The target was OsmC, an osmotically inducible protein from Flavobacteriia. The site was a mostly helical surface next to its N-terminus, with nonpolar patches bordered by charged side chains. Every structure and binding effect described here was predicted by computer rather than measured.

Target sequence: MDMLNNINMAGLSEYTNEVRENNIEGKASFGVELNWESGTKTVVKTKNMTLGNHKITRNFNFTIDEPTQLLGVNCAPNPSEYLLGGLAGCMAVTFMAGATAMNIEIDQLTLEIDGEYNYKGFLGLDPDANPGFSELKFIYKVKGNGTQEQYNKLIERVSKHSPNFNTMQNEVRMIGELKE

Starting minibinder: SRREVTIRMLRMAIEMGKELLAKPEDEIDDDDLWDVYIIAQGGIRAATNDPEQQRLAAEAAPLLEELLEIDARKN

Structure prediction before any mutation:
């Protein structure tokens, strides 16, 4: 049988039932290791992930840099761009899973995320300034056989169910440690 | 087996769908809809030519369709 939107809903439903029967099956862990190379350029490698009792090999790497105006050599996206890209990617997967579950065929999905901050926070020029984003604006552009009302509901449900959306919107406990 | 898992998913989808349809439309929770959409659509898509799976998929599909219509009417 053809997979609507090329998404394996049979597999997702099966996995959902496994988590329902044993919540530990839903536990996932991820990690990355960053190594500084030169100036503003770094290389990030994914660590293996776990899902339930499965260990999943992740063998990916990517480069982070800055534009020349921010002391970089413009060879890769910057930290903020990766952050927004990861957020958008998570929201898109959640959107497509929801659309497919609702039997909606999606022909095009574009998600734009925009935000701004002032580097005066990073530079220490204003101790009351937020050094990061205070607001992010999302624009969905959708073409498919769904109704506008269905798309609006999907957008709302993405905000509720997307792990990275909720990570960004809520406080996350940050624990730092220097290893000898 | 996959057959046993698919039959279990379809039976669950039918039970969940009937439970939601028995509620007033304004009391149907969005999280329950999200859950039943995943289970029902996944079960229907997993069904093979097996007669029991076909029978259950045929029972689950109209429940899913009715929930989708109710969902579209809700604001």
């Amino acid at each position: 049988m053809d997979m609507l939107n090329n998404i394996n809903m049979a597999g997702l439903s099966e996995y959902t039932n496994e988590v329902r029967e044993n919540n530990i099956e839903g536990k996932a862990s991820f990690g990355v290791e960053l190594n500084w190379e030169s100036g503003t350029k770094t290389v990030v490698k994914t660590k293996n992930m776990t899902l339930g009792n499965h260990k999943i090999t992740r063998n990916f790497n990517f480069t982070i840099d800055e534009p020349t105006q921010l002391l970089g050599v413009n060879c890769a996206p910057n930290p903020s761009e990766y952050l927004l890209g990861g957020l958008a990617g998570c929201m898109a997967v959640t959107f497509m899973a929801g659309a497919t579950a609702m039997n909606i065929e999606i022909d095009q999905l574009t998600l734009e995320i925009d935000g701004e901050y002032n580097y005066k926070g990073f530079l220490g020029l204003d101790p009351d300034a937020n050094p990061g984003f205070s607001e992010l604006k999302f624009i969905y552009k959708v073409k498919g056989n769904g109704t506008q009302e269905q798309y609006n509901k999907l957008i709302e449900r993405v905000s509720k169910h997307s792990p990275n959306f909720n990570t960004m919107q809520n406080e996350v406990r940050m624990i730092g440690e220097l290893k000898e | 087996s996959r057959r046993e898992v698919t039959i279990r998913m379809l039976r669950m989808a039918i039970e969940m769908g009937k439970e939601l349809l028995a509620k007033p439309e304004d009391e149907i929770d969005d999280d329950d809809l999200w859950d039943v959409y995943i289970i029902a659509q996944g079960g229907i898509r997993a069904a093979t030519n097996d007669p029991e799976q076909q029978r259950l998929a045929a029972e689950a599909a109209p429940l899913l369709e009715e929930l989708l219509e109710i969902d579209a009417r809700k604001n």

The binder's second helix supplied most of the starting contacts, with the first and third helices on its flanks. Each step mutated the parent sequence, meaning the best design up to that point.

Carrying Arg8Phe and Asp31Leu, the binder was predicted to bind far worse than the parent sequence. Arg8, in the first helix, had formed a salt bridge with target Glu21, and Asp31, in the second, with target Lys160. Nonpolar replacements could make neither pairing, a plausible cause, although the variant could not be placed reliably on the target.

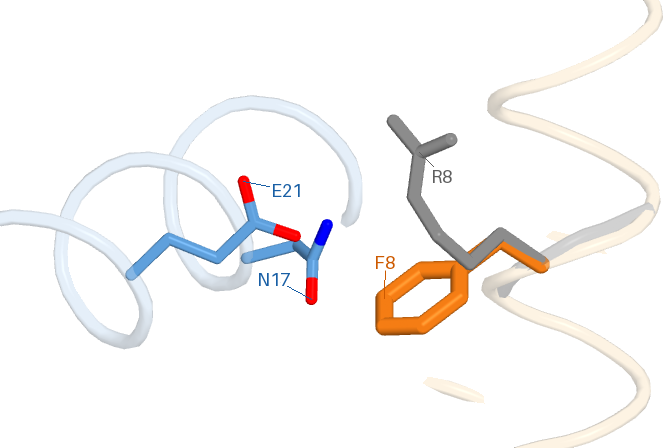
Arg8Phe near target Asn17 and Glu21, overlaid on the parent's pose, with the old side chain gray, the new one orange and target residues blue. Dashes in these pictures mark polar contacts in a single prediction; the text counts only contacts that most of the models share.

Under Met12Glu and Asp30Thr, predicted binding was much worse. Met12, in the first helix, had rested against target Arg20, while Asp30, in the second, paired with target Arg157 despite lying near target Glu156. Glutamate might have seemed a natural partner for an arginine, but it sacrificed a greasy side chain while threonine removed an existing charge pair. No dependable pose emerged to show which mattered.

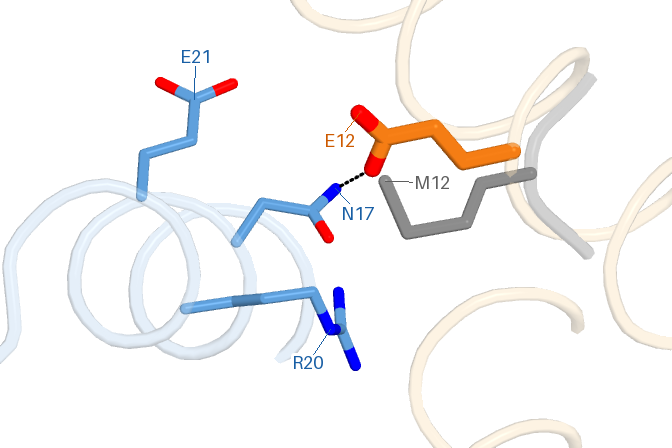
Met12Glu with target Asn17, Arg20 and Glu21.

Asp30Gly with Arg45Lys gave a far worse binder in the prediction. Besides its salt bridge at position 30, the second helix had used Arg45 to hydrogen-bond to the target's Asp2 backbone and Asn103. Lysine kept the charge but lacked arginine's forked head, and glycine tends to loosen helices. Either could have contributed, but the binding mode was too uncertain to tell.

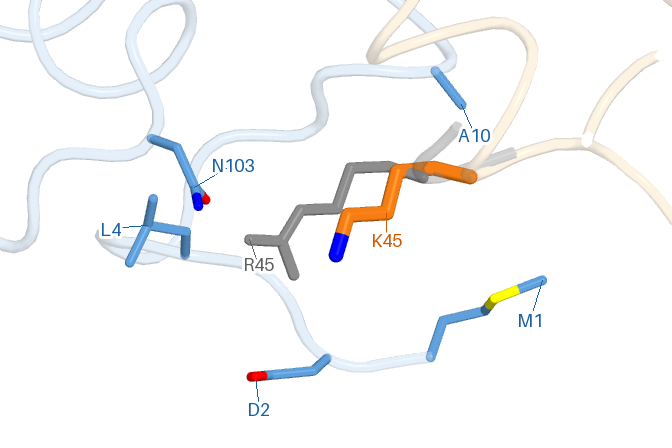
Arg45Lys with target Met1, Asp2, Leu4, Ala10 and Asn103.

The Ile39Leu, Ala46Ile variant looked much weaker than the parent sequence when modelled. Both positions lay on the second helix, where Ile39 touched target Thr16 and made a backbone hydrogen bond with target Ser13, and Ala46 sat against target Ala10. Two facing alanines suggest little spare room, so isoleucine may have crowded that spot, though there was no trustworthy complex to inspect.

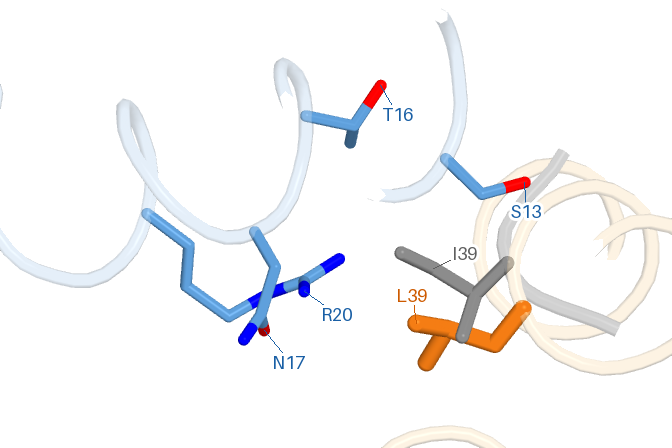
Ile39Leu with target Ser13, Thr16, Asn17 and Arg20.

If tested, Arg8Trp with Ile38Leu was expected to come out behind the parent sequence. Tryptophan gave up the charge that paired with target Glu21, and leucine reshaped a second-helix side chain that had nestled against target Met9 and Leu12. The variant's placement was unclear, so the cost could not be divided between them.

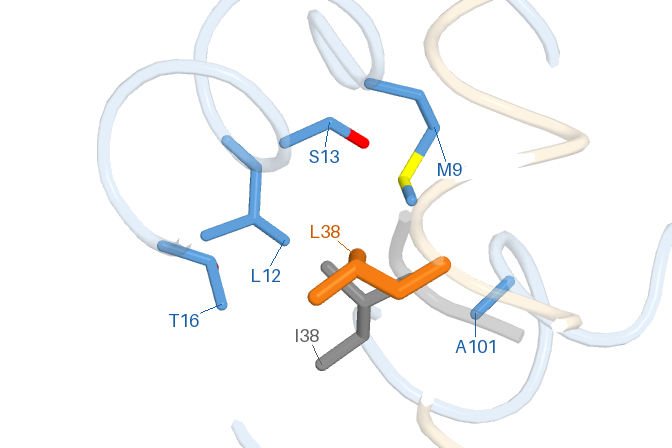
Ile38Leu with target Met9, Leu12, Ser13, Thr16 and Ala101.

With Arg45Tyr and Leu64His, the binder was predicted to bind better, and this became the parent sequence. Tyr45 exchanged arginine's hydrogen bonds for packing against target Met1, Met3 and Leu4, a nonpolar stretch suited to an aromatic ring. In the third helix, Leu64 had made no consistent contact, whereas His64 hydrogen-bonded to the target's Ala101 backbone and leaned on its Met102. Either or both could have helped, apparently outweighing lost first-helix contacts with target Arg20 and Glu21.

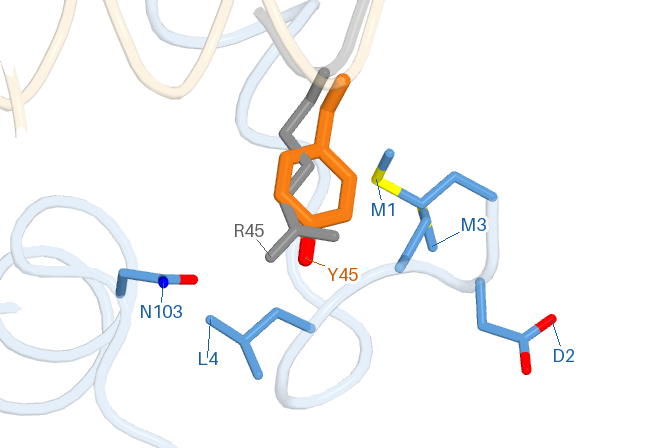
Arg45Tyr with target Met1, Asp2, Met3, Leu4 and Asn103.

Under Ile39Thr and Gly42Leu, computed binding fell sharply. Ile39 had lain across target Ser13 and Thr16, and Gly42, a turn further along, only grazed target Met9, Ala10 and Ser13. Such light contact need not mean an empty pocket, since glycine may be what lets two helices approach closely. Crowding by leucine and poorer packing by threonine were both plausible, with no clear pose to confirm either.

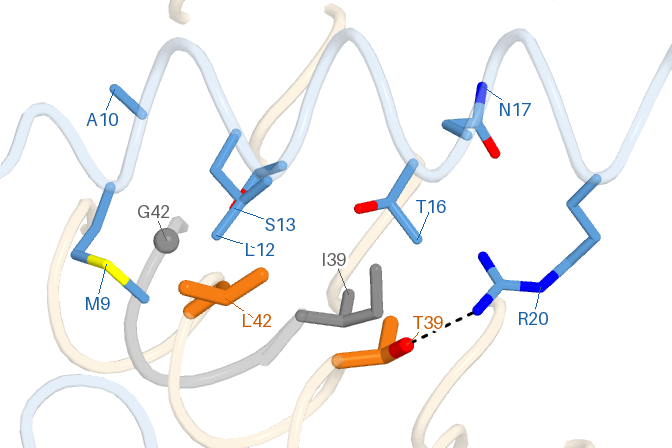
Gly42Leu and Ile39Thr with target Met9, Ala10, Leu12, Ser13, Thr16, Asn17 and Arg20.

Ile38Val plus Gly43Asp made for a much worse predicted binder. In this parent, Ile38 packed against target Ser13, which the binder's Gly43 just brushed. Valine trimmed the nonpolar surface, while aspartate introduced a charge where there had been no side chain, and burying an unpaired charge is costly. These remained inferences, as the model found no convincing arrangement.

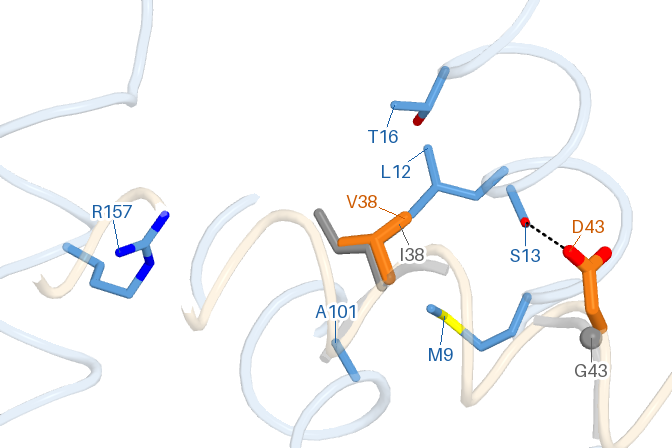
Ile38Val and Gly43Asp with target Met9, Leu12, Ser13, Thr16, Ala101 and Arg157.

The Arg2Asn, Gly42Glu variant looked far poorer than the parent sequence in the model, and its docking was unresolved. Asparagine removed the first helix's salt bridge to target Glu14, and glutamate put bulk and charge opposite target Met9, Ala10 and Ser13. Both replacements of Gly42 fitted the idea of a tight space, but each had arrived with another mutation.

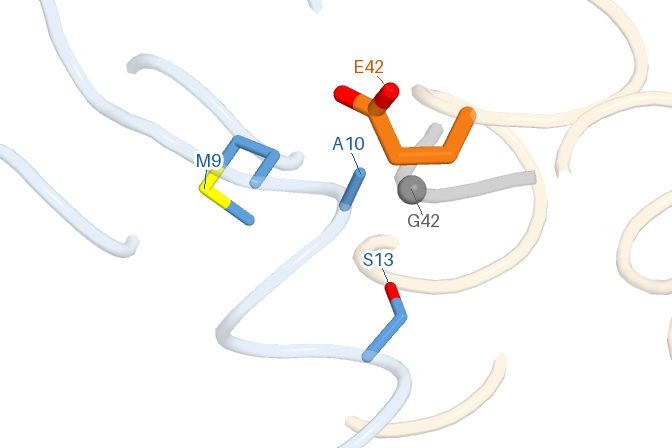
Gly42Glu with target Met9, Ala10 and Ser13.

Arg2Met with Tyr37Asn was expected to finish far behind the parent sequence. The binder's Met2 hardly reached target Glu14, the arginine's former salt-bridge partner. On the second helix, Tyr37 had covered target Ala101 and Met102, but the smaller, polar asparagine reached only Ala101. The binder's Gln41 also lost its hydrogen bond to the target's Thr100 backbone. Together these losses probably outweighed a regained salt bridge between binder Asp30 and target Arg157.

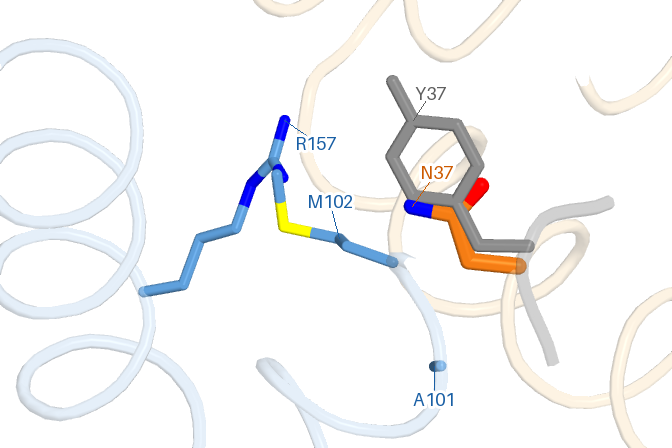
Tyr37Asn with target Ala101, Met102 and Arg157.

Carrying Met9Thr and Ile38Phe, the binder was predicted to bind far better, and it replaced the parent sequence. In the first helix, the binder's Met9 had packed against target Ser13 and Glu14, while Thr9 only skimmed target Ser13 and Asn17. Phe38, however, went beyond isoleucine's contact with Ser13 to reach target Met9, Leu12, Ala97 and Ala101. A broad ring spanning that hydrophobic patch was the likeliest explanation, though it was not tested alone.

The binder's Trp34 also shifted onto target Thr94 and His161, and Asp30 paired with target Arg157. Both things had happened in the previous step too, so they were evidently not enough by themselves.

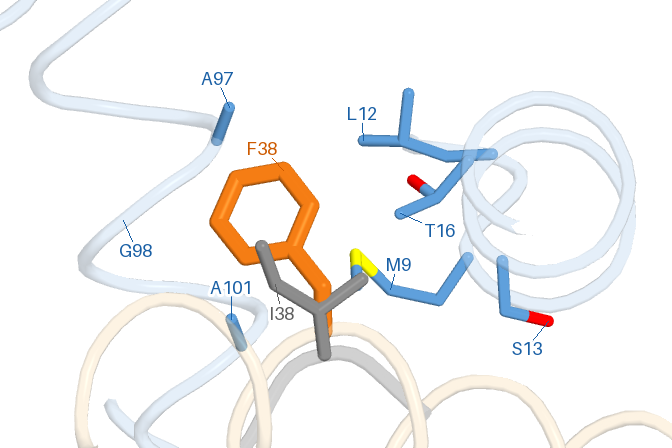
Ile38Phe with target Met9, Leu12, Ser13, Thr16, Ala97, Gly98 and Ala101.

Under Asp71Leu and Lys74Arg, binding was predicted to be much weaker. Asp71, in the third helix, had formed salt bridges with target Lys153 and Arg157, which leucine could not replace. Lys74, in the tail, had a backbone hydrogen bond with target Lys153 but also brought a like charge near it, and arginine retained that charge. Losing the acid seemed the likelier cause, although the variant's position was uncertain.

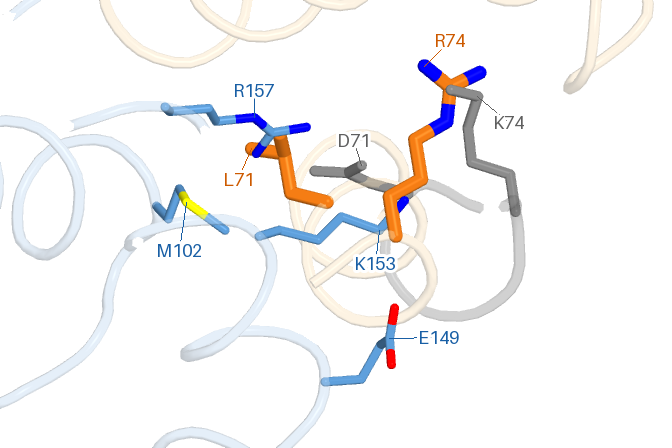
Asp71Leu and Lys74Arg overlaid on the parent's pose, with target Met102, Glu149, Lys153 and Arg157.

Glu4Arg with Val5Ile yielded a far worse binder by prediction. In the first helix, neither residue at position 4 held a lasting contact, and Ile5 lay against target Glu14 as valine had. Further away, binder Asp30 lost target Arg157 and Trp34 slid off target Thr94 and His161, while Thr9 gained a hydrogen bond to target Asn17. The local contacts did not explain so large a drop.

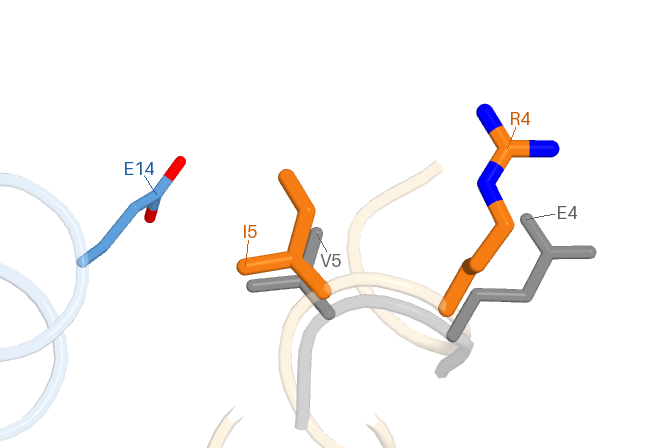
Val5Ile and Glu4Arg with target Glu14.

The Asp31Lys, Ile39Ser variant looked much worse than the parent sequence in the calculation. Reversing the charge at position 31 broke the salt bridge with target Lys160 and left the new lysine without a regular partner. Ser39 made only glancing contact with target Ser13, Asn17 and Arg20, where isoleucine had packed against Ser13 and Thr16. The variant thus gave up both charge pairing and nonpolar cover, probably to its cost.

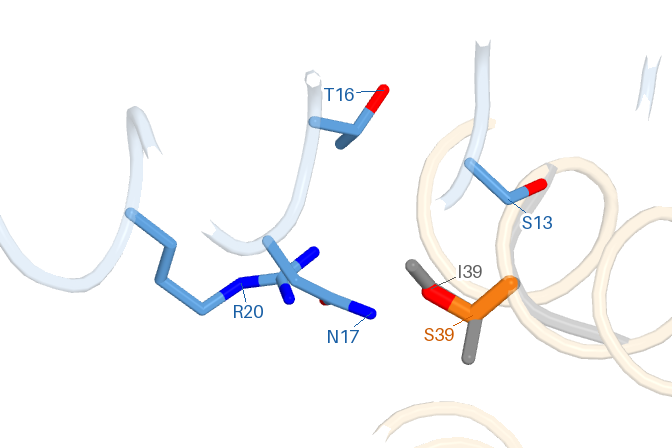
Ile39Ser with target Ser13, Thr16, Asn17 and Arg20.

Put to a test, Phe38Ile with Tyr45Arg was expected to trail the parent sequence. Both mutations restored starting residues. Ile38 touched target Met9, Leu12 and Ser13 but missed Ala97 and Ala101, while Arg45 recovered its hydrogen bond to target Asn103 and kept Leu4 but lost Met1. Since the binder's Thr9 and His64 remained, this supported the value of the two aromatics as a pair, without separating them.

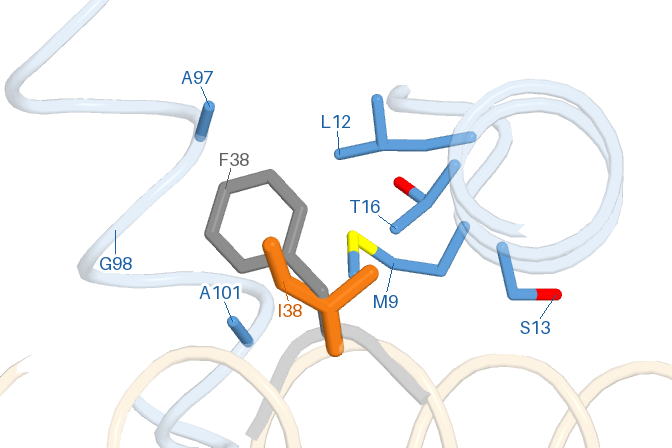
Phe38Ile with target Met9, Leu12, Ser13, Thr16, Ala97, Gly98 and Ala101.

With Trp34Phe and Gln41Asn, the binder was predicted to bind far worse. On the second helix, Trp34 had spanned target Thr94, Gly98, Arg157 and His161. Gln41 had packed against target Met9 and Ala101 and hydrogen-bonded to the target's Thr100 backbone and Asn103. Both replacements kept similar chemistry with less reach, suggesting that size mattered for at least one, though no reliable structure was obtained.

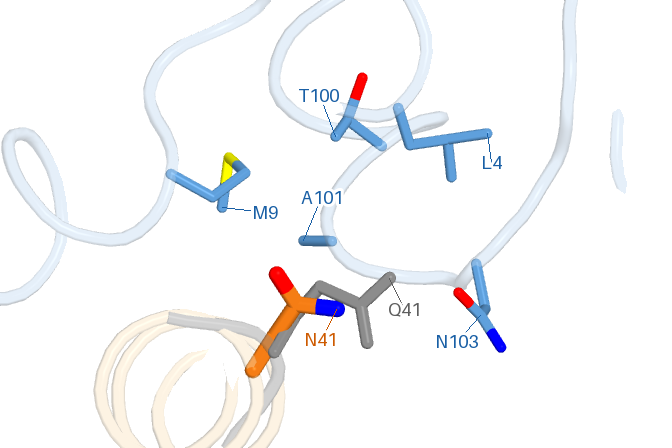
Gln41Asn with target Leu4, Met9, Thr100, Ala101 and Asn103.

Under Leu68Phe and Asn75Glu, modelled binding was much worse. Leu68, in the third helix, had rested on target Met102, and the terminal Asn75 scarcely met target Lys153. Glutamate could in principle pair with that lysine, so a poorly fitting ring was a reasonable suspect, but without a credible pose the cause stayed open.

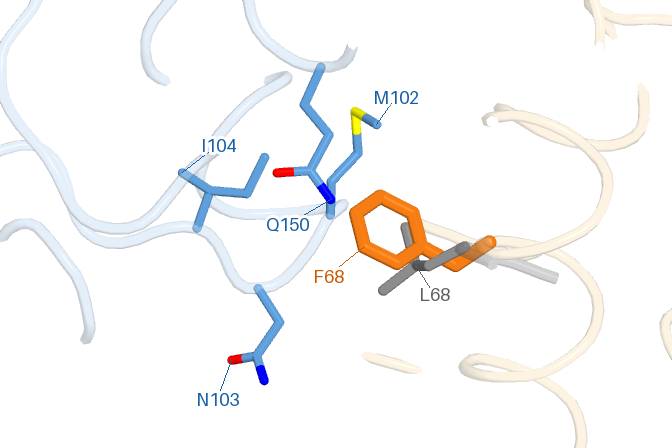
Leu68Phe with target Met102, Asn103, Ile104 and Gln150.

The best design overall carried Met9Thr, Ile38Phe, Arg45Tyr and Leu64His. It was predicted to bind far better than the starting design, with a confidently modelled interface.

Final sequence: SRREVTIRTLRMAIEMGKELLAKPEDEIDDDDLWDVYFIAQGGIYAATNDPEQQRLAAEAAPLHEELLEIDARKN

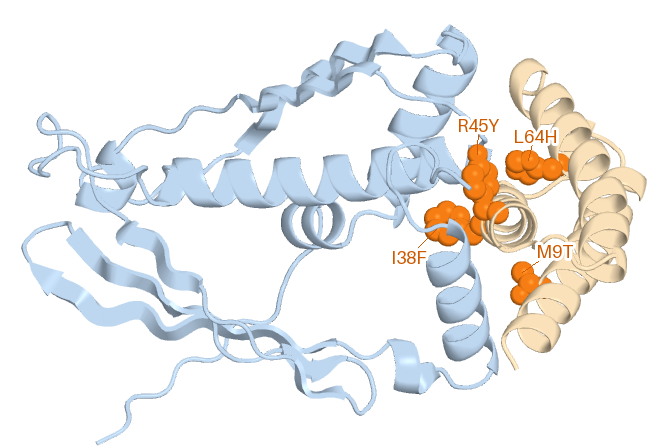
The whole final complex, with the target pale blue, the binder pale orange and side chains that differ from the start as orange spheres.

Taken together, the predictions favored an aromatic-rich second helix. That meant Phe38 over the target's Met9, Leu12, Ala97 and Ala101, Tyr45 on its N-terminal Met1 and Leu4, Trp34 between its Thr94 and His161, and Tyr37 on its Ala101 and Met102. Binder Ile39 and Leu68 added nonpolar packing, while Gln41 and His64 supplied polar groups able to reach the target's backbone.

Around the rim, the favored design matched charges. Binder Asp30, Asp31 and Asp71 faced the target's basic cluster of Lys153, Arg157 and Lys160, binder Asp35 met target Arg20, and binder Arg2 and Arg8 met target Glu14 and Glu21. The predictions argued against removing those charges, shrinking the central side chains, or enlarging the binder's Gly42, Gly43 and Ala46. Because every mutation came paired with another, the preference at any single position remained an inference.